Redesigning a minibinder for an ArsR family regulator

The target is an ArsR family transcriptional regulator from the TACK group.

Target sequence: MELRYWPYVIPLPMRKENRLRFLLKVFGSDVAVGILELTPLEGKIAQKELIEKLPYSNKTIINHLNSLVSMGVLRESMEKVVRCGRHVWVKYYSLSEIGRWIALLIGPKEPVERKLLERVVRESFRLYVKSLLELCEKYELHIDLLLSIVDEELKRLRSSG

Starting binder sequence: NEKIIKKVLEIFKMAEEFKSAKEFLEAYEKKFGDEEESEEEAFFVNIALQHSAIYLVEKKRAQ

In silico complex, binder last:
């Protein structure tokens, strides 16, 4: 069996029940995954567009959107837009910082412009580093441990033989 | 720690037995949900569960 080593760690609740609930509601839900695949890495998407593009009932999609907002994966906003000479309120969703990280790990459905991808990867790595620093502080681990690991891996990559 | 490594490897083996992250996570809860978990164990289990869940999402999308 192939052993998996991973740098892709999302900051999750440490309590067992909260962690598992988060994983189930995000990665264990085809609806949630579909929403995250369609939500742009930068900017926002209208609720109506998600409803039109996903093969689920309006109620199912809206319930999952509310769940993702309550978990901090999405942010909800409303904007006044002019349609046919009238002002209407439109509900939009955008990714939070953790949401961008999750969406990147899932993989967007549409190709992403390289400069945007580089910016999102940089921001996601910053969140990852912040999470590791908080973990180090909690367990009184010195940051030099993490830095030595990075240095070791860079040396291995550079020594082609 | 040998016990933690063994549990992580068991989680990865379980992920291969299921077609979806939902089924895998529900099976994990049924098998391990009542077990007490140290903070060190929680750290590595968290990593293993995340990677297994993402693997299964990607596997399902590739079908």
């Amino acid at each position: 069996m192939e052993l998996r080593y991973w740098p892709y760690v999302i900051p999750l609740p440490m309590r067992k029940e909260n962690r598992l609930r988060f994983l189930l509601k995000v990665f264990g839900s085809d609806v949630a995954v579909g929403i995250l695949e369609l939500t742009p890495l930068e900017g926002k998407i209208a609720q109506k567009e998600l409803i039109e593009k996903l093969p689920y009932s309006n109620k199912t999609i809206i319930n999952h959107l509310n769940s993702l907002v309550s978990m901090g994966v999405l942010r909800e906003s409303m904007e006044k837009v002019v349609r046919c000479g009238r002002h209407v309120w439109v509900k939009y969703y955008s990714l939070s910082e953790i949401g961008r990280w999750i969406a990147l790990l899932i993989g967007p459905k549409e190709p992403v412009e390289r400069k945007l991808l580089e910016r999102v990867v940089r921001e996601s790595f910053r969140l990852y580093v912040k999470s590791l620093l908080e973990l180090c502080e909690k367990y009184e681990l010195h940051i030099d441990l993490l830095l030595s690991i990075v240095d070791e891996e860079l040396k291995r990559l550079r020594s082609s033989g | 720690n040998e016990k933690i490594i063994k549990k992580v490897l068991e989680i990865f083996k379980m992920a291969e037995e299921f077609k979806s992250a939902k089924e895998f996570l529900e099976a994990y809860e049924k098998k391990f949900g009542d077990e007490e978990e140290s903070e060190e164990e929680a750290f590595f289990v968290n990593i293993a569960l995340q990677h297994s869940a993402i693997y299964l999402v990607e596997k399902k999308r590739a079908q």

All structures and binding outcomes here are computed predictions, not measurements.

Round 1 adds p.Phe43Pro, p.His51Phe, p.Ile54Leu and p.Val57Gln, which should make binding weaker. In the starting design, these third-helix positions rest against the target's Leu135, Trp6, Phe27 and Val33, and binder His51 hydrogen bonds to the backbone of target Tyr8. The variant cannot be placed reliably on the target. Proline may disrupt the helix, but no single cause can be isolated, and the starting design remains the parent.

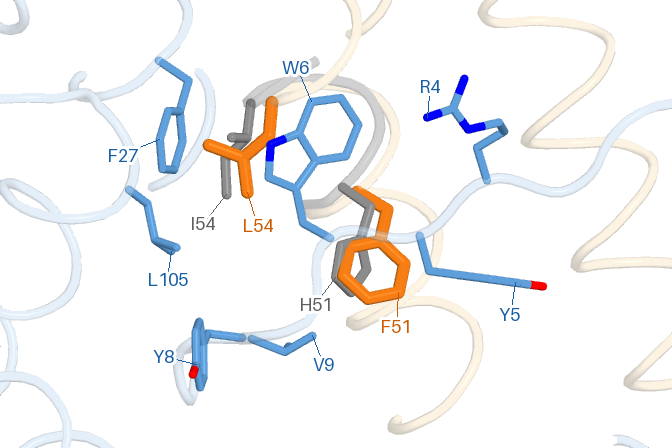
The substitutions p.His51Phe and p.Ile54Leu near target Trp6, Tyr8 and Phe27, with old side chains gray, new ones orange and target residues blue. Throughout, dashed lines are the polar contacts of just the one model drawn; the discussion ignores those that don't recur across predictions.

When round 2 introduces p.Val45Trp and p.His51Leu, the predicted complex is weaker. Binder Val45 only grazes target Arg19, and tryptophan may be too bulky there, while leucine cannot make a side-chain hydrogen bond as His51 can. With no dependable structure for the variant, both explanations are guesses. The parent stays.

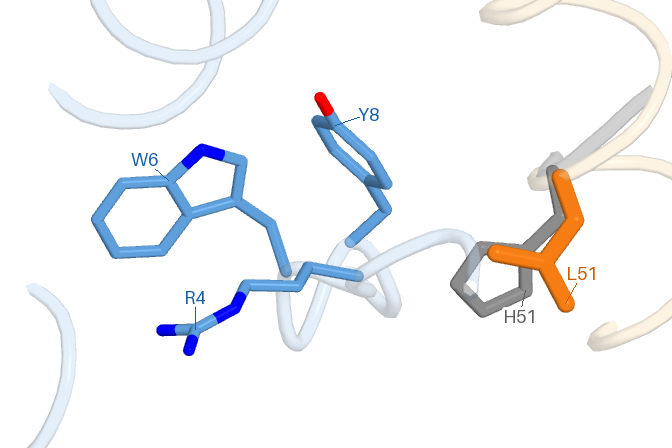
The substitution p.His51Leu beside target Arg4, Trp6 and Tyr8.

I'd call round 3, p.Asn46Ser with p.His51Asn, a big predicted winner for binding the target. Binder Ser46 only brushes target Leu12 and Arg19, where asparagine packed, and binder Ala42 gains a backbone hydrogen bond to that arginine. Binder Asn51 trades histidine's contacts for a hydrogen bond to the backbone of target Trp6. Smaller polar side chains may let the third helix settle more comfortably. The pair shares the credit, and this design becomes the parent.

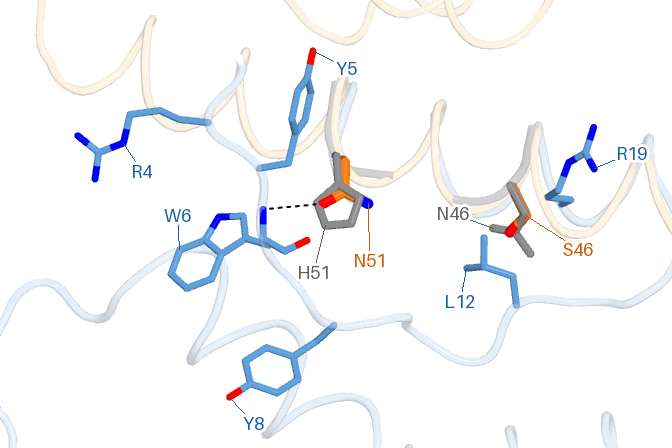
The substitutions p.His51Asn and p.Asn46Ser with target Trp6, Tyr8, Leu12 and Arg19.

Edited by p.Phe12Tyr, p.Glu40Trp, p.Ala42Lys and p.Ile47Val in round 4, the binder is expected to hold the target less strongly. Its Tyr12 adds a backbone hydrogen bond to target Arg4, its Glu16 forms a salt bridge with that arginine, and its Trp40 reaches target Leu135. However, position 42 loses its bond to target Arg19, and binder Gln50 leaves target Leu12. Those losses may outweigh the gains, and the parent is kept.

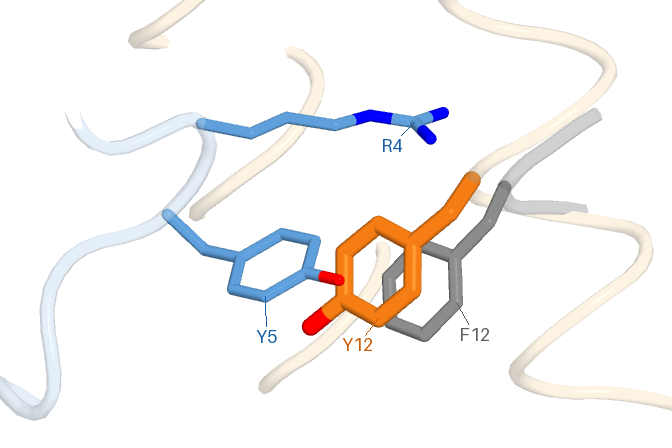
The substitution p.Phe12Tyr next to target Arg4 and Tyr5.

Once round 5 puts p.Leu25Thr, p.Val45Gly, p.Asn51Val and p.Ile54Phe in the sequence, predicted affinity is much lower. In the parent, Leu25 lies against target Leu20, Leu23 and Leu24, and Ile54 against target Phe27 and Leu105. Changing both hydrophobic contacts while removing the polar side chain at 51 may be too disruptive, though no trustworthy binding arrangement emerges to show it. All four are dropped.

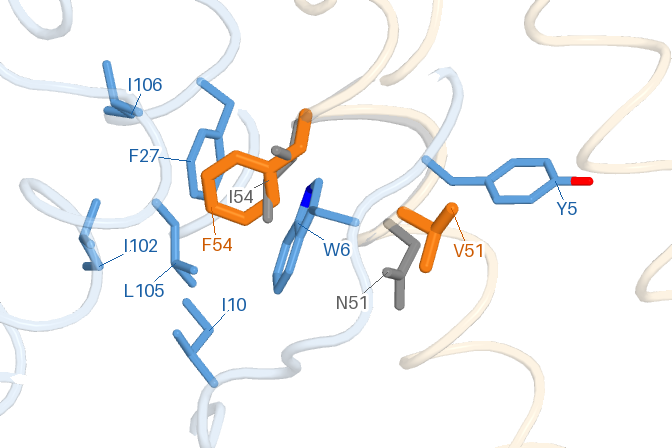
The substitutions p.Ile54Phe and p.Asn51Val among target Trp6, Phe27 and Leu105.

The likely effect of p.Ala21Thr and p.Leu25Tyr in round 6 is that modelled binding gets far weaker. Binder Ala21 sits against target Phe27, and binder Leu25 against the three target leucines. Both replacements are larger and bring a hydroxyl to a greasy surface, which plausibly spoils the fit. The variant's position on the target is uncertain, and the parent stands.

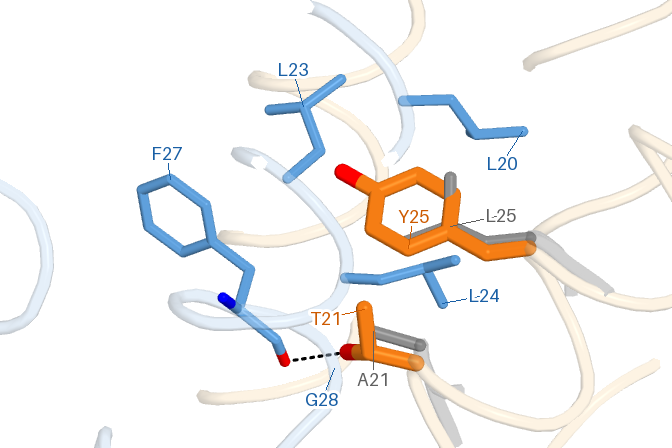
The substitutions p.Leu25Tyr and p.Ala21Thr facing target Leu20, Leu23, Leu24 and Phe27.

Adding p.Lys13Arg, p.Lys31Glu and p.Phe44Tyr in round 7 should make binding weaker, according to the prediction. None of these positions touches the target consistently before or after, so the contacts don't explain the result. The set is discarded.

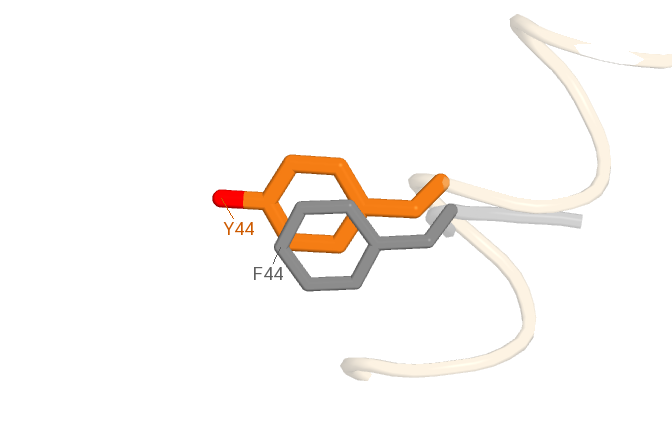
The substitution p.Phe44Tyr, with no target residue close enough to draw.

When round 8 introduces p.Phe43Ile, p.Phe44Tyr and p.Glu58Arg, the computed complex is tighter. Binder Glu58 only skimmed target Trp6 and Leu105, whereas Arg58 hydrogen bonds to the Leu105 backbone. Binder Arg61 shifts from target Ile106 and Gly107 toward Val33, position 43 gives up target Leu135, and position 44 still has no lasting contact. Arginine's reach and hydrogen bond donors offer a plausible explanation, but it isn't tested alone. All three enter the parent.

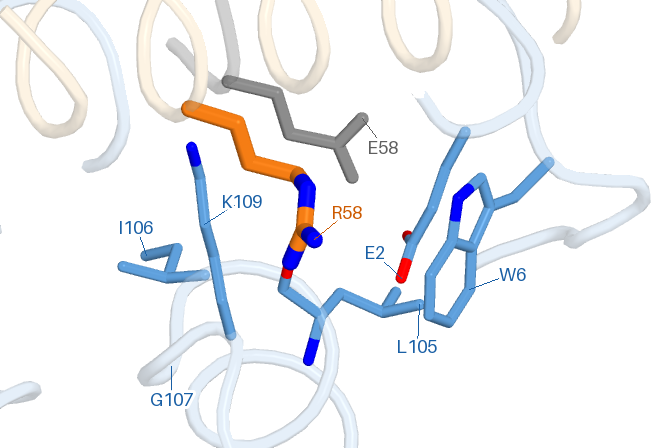
The substitution p.Glu58Arg near target Trp6, Leu105 and Ile106.

I'd call round 9, with p.Leu25Phe, p.Glu29Pro and p.Arg61Met, a predicted loser. Binder positions 25 and 29 keep their leucine partners. Binder Met61 touches target Ile106 but forfeits the salt bridge to target Glu37, and binder Phe32 loses its backbone hydrogen bond to target Lys16, perhaps because proline distorts the second helix. The parent is unchanged.

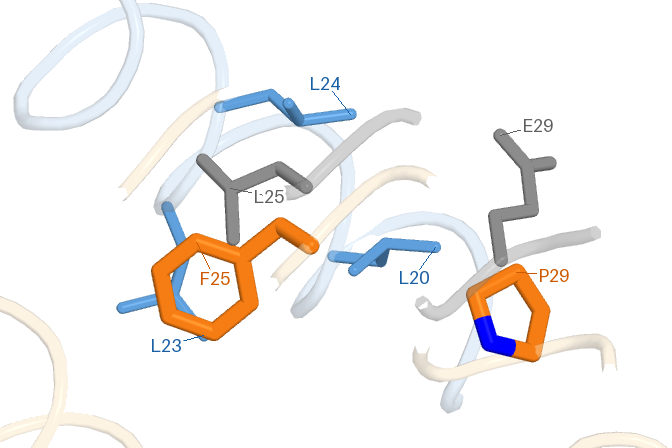
The substitutions p.Leu25Phe and p.Glu29Pro with target Leu20, Leu23 and Leu24.

If the parent takes p.Ala21Ser, p.Glu29Met and p.Val57Ile, as in round 10, it is predicted to bind much less strongly. Binder Ser21 swaps packing against target Phe27 for a bond to its backbone, and binder Ile57 loses target Ile106. Binder Met29 still meets target Leu20, but binder Leu25 slides from that leucine toward Phe27. The snug fit around this target ring may tolerate little adjustment. None is retained.

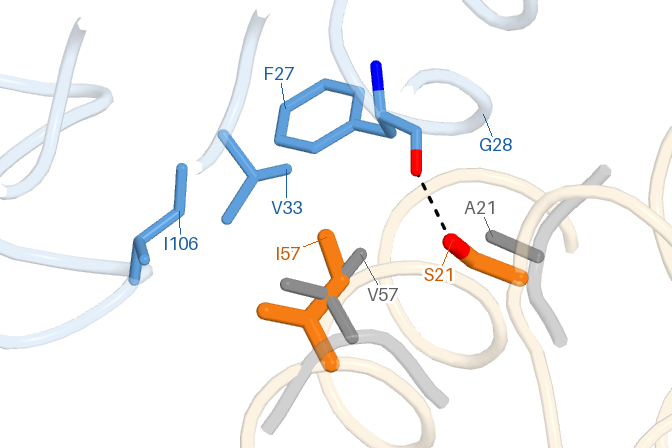
The substitutions p.Val57Ile and p.Ala21Ser around target Phe27, Val33 and Ile106.

Once p.Leu9Glu, p.Lys13Arg, p.Glu26Leu and p.Lys59Arg are in place in round 11, expected affinity is higher. Only position 26 engages the target: glutamate hardly reached target Leu24, while leucine nestles against it. Extending the hydrophobic patch is a reasonable explanation, although the other three could contribute. All four join the parent. Two of round 7's substitutions have now appeared in improved designs, which casts suspicion on the third, p.Lys31Glu.

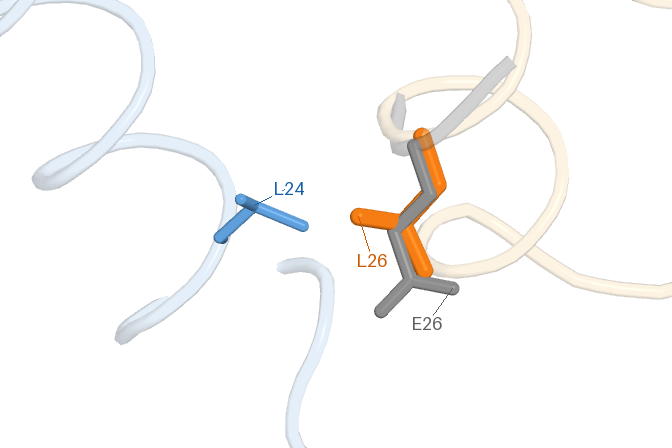
The substitution p.Glu26Leu beside target Leu24.

In round 12, the likely effect of p.Glu37Asp, p.Ile43Phe and p.Ile54Val is much weaker predicted binding. The binder's Glu37 lies against target Lys16 and forms a salt bridge with target Arg19, but the shorter aspartate pairs with Lys16 instead. Binder Val54 keeps target Phe27 and Leu105 but loses Tyr8, and position 43 makes no lasting contact either way. Side-chain reach may matter at both 37 and 54. The parent stays.

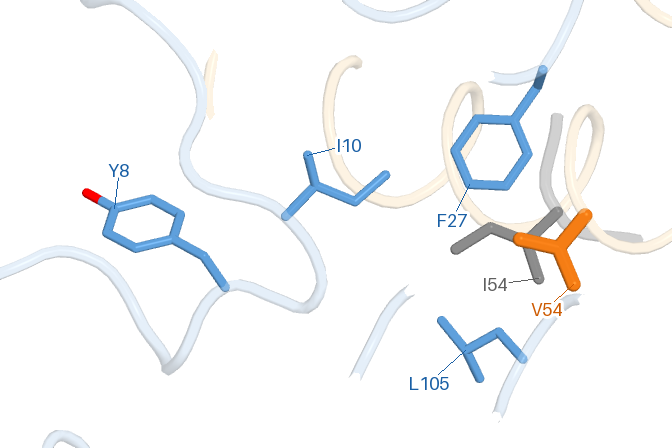
The substitution p.Ile54Val among target Tyr8, Phe27 and Leu105.

Adding p.Ile54Leu and p.Val57Arg in round 13 should weaken modelled binding. Binder Arg57 gains a salt bridge to target Asp30 and a hydrogen bond to the backbone of target Phe27. Yet it loses target Ile106, binder Leu54 loses target Tyr8, and binder Ala21 comes off target Phe27. The new polar contacts apparently don't repay the lost packing, and the pair is set aside.

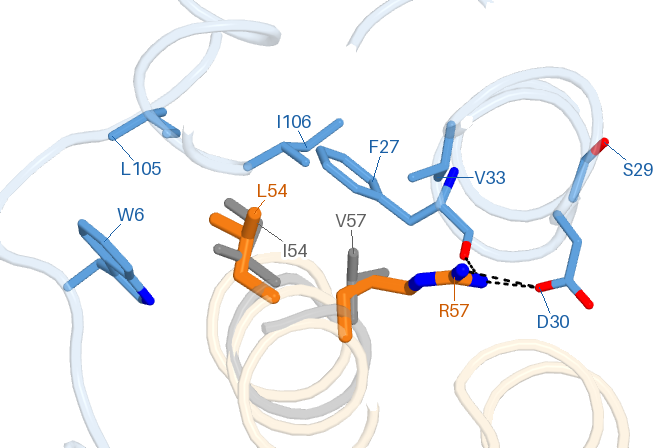
The substitutions p.Val57Arg and p.Ile54Leu near target Phe27, Asp30 and Val33.

When round 14 introduces p.Ser46Asn and p.Asn51Phe along with p.Ile54Leu and p.Val57Arg, the predicted complex is far weaker. The parent's Asn51 now lies against target Tyr8 and hydrogen bonds to its backbone, a bond that a phenylalanine side chain cannot make. No reliable arrangement emerges, but the steeper fall than in round 13 suggests that position 46, 51 or both matter. The parent is kept.

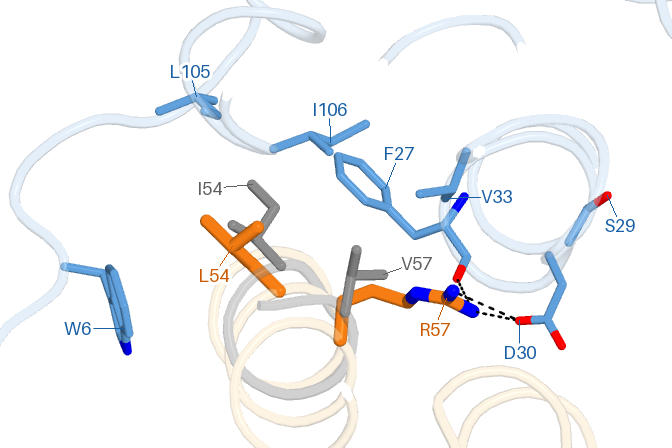
The substitutions p.Val57Arg and p.Ile54Leu with target Phe27, Leu105 and Ile106.

I'd call p.Asn51His with p.Arg58Glu, two returns to starting residues in round 15, a heavy predicted loser. Binder His51 moves from target Tyr8 to Tyr5 and Trp6, and binder Val57 loses target Ile106, although binder Ser46 gains a hydrogen bond to target Arg19. Position 58 makes only glancing contact in either design. The result fits a preference for asparagine at 51 without separating it from the charge reversal at 58. Neither is kept.

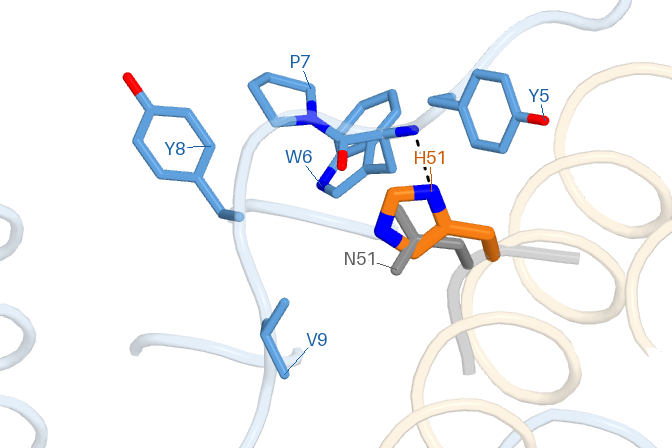
The substitution p.Asn51His beside target Tyr5, Trp6 and Tyr8.

Edited by p.Phe12Lys, p.Glu16Asp, p.Leu25Ile and p.Lys60Gly in round 16, the binder is expected to bind far less strongly. Position 12 loses target Leu3, Ile25 misses target Leu20, and glycine erases the salt bridge to target Asp30. Position 16 had little contact to lose. Several losses probably add up, and the parent stands.

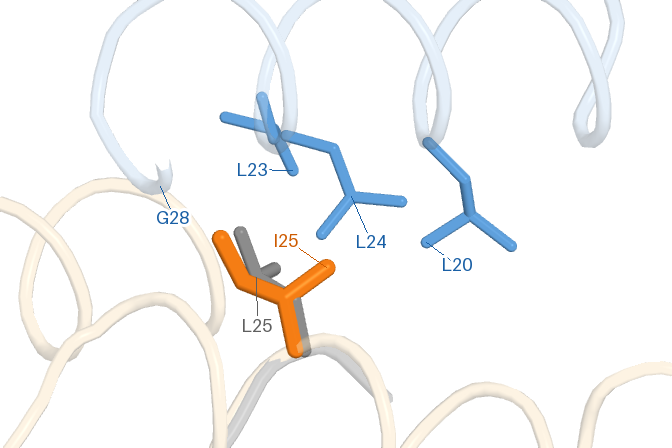
The substitution p.Leu25Ile facing target Leu20, Leu23 and Leu24.

Once round 17 installs p.Gln50Ala, p.Ile54Met and p.Arg58Val, computed affinity is much lower. Binder Gln50 lies along target Val9, Ile10 and Leu12 and hydrogen bonds to the Ile10 backbone, whereas alanine keeps only the packing against Ile10. Binder Met54 exchanges target Tyr8 for Ile106, and position 58 stays marginal. Losing glutamine's double role is a plausible contributor. The parent is unchanged.

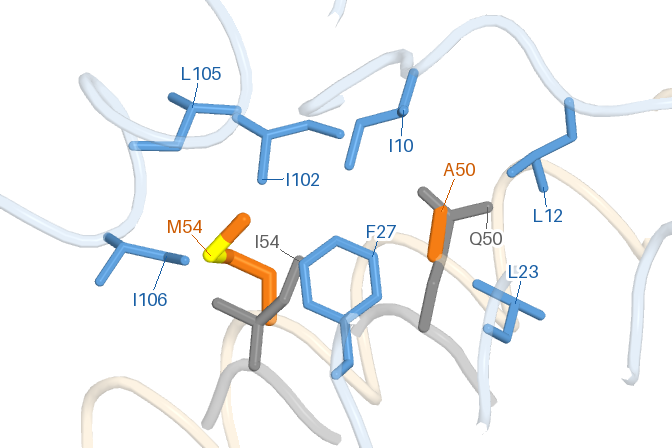
The substitutions p.Ile54Met and p.Gln50Ala among target Ile10, Leu12, Phe27 and Leu105.

The likely effect of p.Glu16Gly, p.Glu37Lys and p.Arg58Met in round 18 is that predicted binding gets far weaker. Binder Met58 gains packing against target Trp6 and Ile106, and position 16 loses only a faint contact. But binder Lys37 abandons target Lys16 and Arg19, and the backbone bonds from binder Phe32, Gly33 and Glu35 to Lys16 disappear. Repulsion between like charges may push this loop away. The set is rejected.

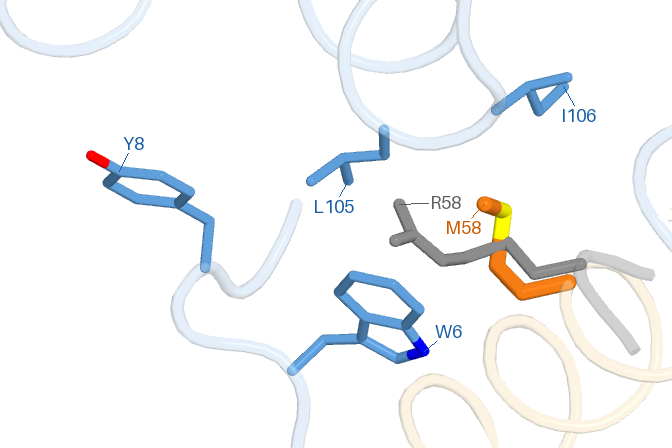
The substitution p.Arg58Met near target Trp6, Tyr8, Leu105 and Ile106.

The best design is the parent from round 11, predicted to bind far better than the start, with a confidently modelled interface. It carries p.Leu9Glu, p.Lys13Arg, p.Glu26Leu, p.Phe43Ile, p.Phe44Tyr, p.Asn46Ser, p.His51Asn, p.Glu58Arg and p.Lys59Arg.

Final binder sequence: NEKIIKKVEEIFRMAEEFKSAKEFLLAYEKKFGDEEESEEEAIYVSIALQNSAIYLVRRKRAQ

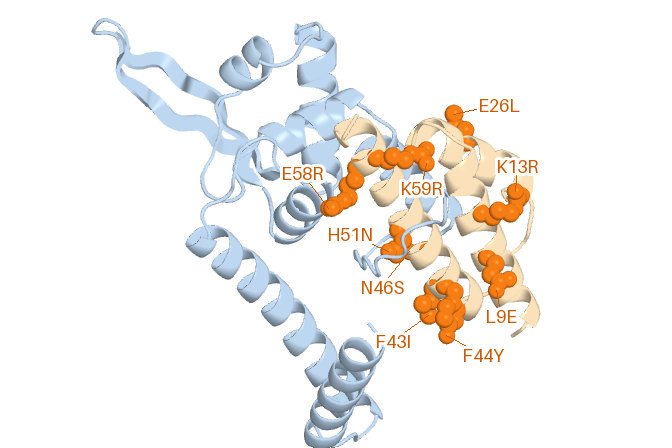
The whole final complex, with the target pale blue, the binder pale orange and side chains that differ from the start as orange spheres.

Against this target, the predictions favor a closely fitted aliphatic core. Binder Leu25 and Leu49, extended by Leu26, cover the patch formed by target Leu20, Leu23 and Leu24, while binder Ala21, Ala53, Ile54 and Val57 surround target Phe27. Along the target's N-terminal loop, they favor amides that can hydrogen bond to backbone, binder Gln50 and Asn51, with a small serine at 46 and Phe12 against target Leu3.

At the rim, they favor complementary charges: binder Glu37 beside target Lys16 and Arg19, binder Lys60 with target Asp30, and binder Arg61 with target Glu37. Arginine is also preferred at 58, although its final contacts are light.

Every round changes several residues, so these preferences are inferences. The predictions argue against bulky or hydrophobic residues at 51, hydroxyls at 21, reshaped side chains at 25, 54 and 57, truncation at 50, and a shorter or positive side chain at 37. They give little reason to trade an existing close fit for a new contact elsewhere.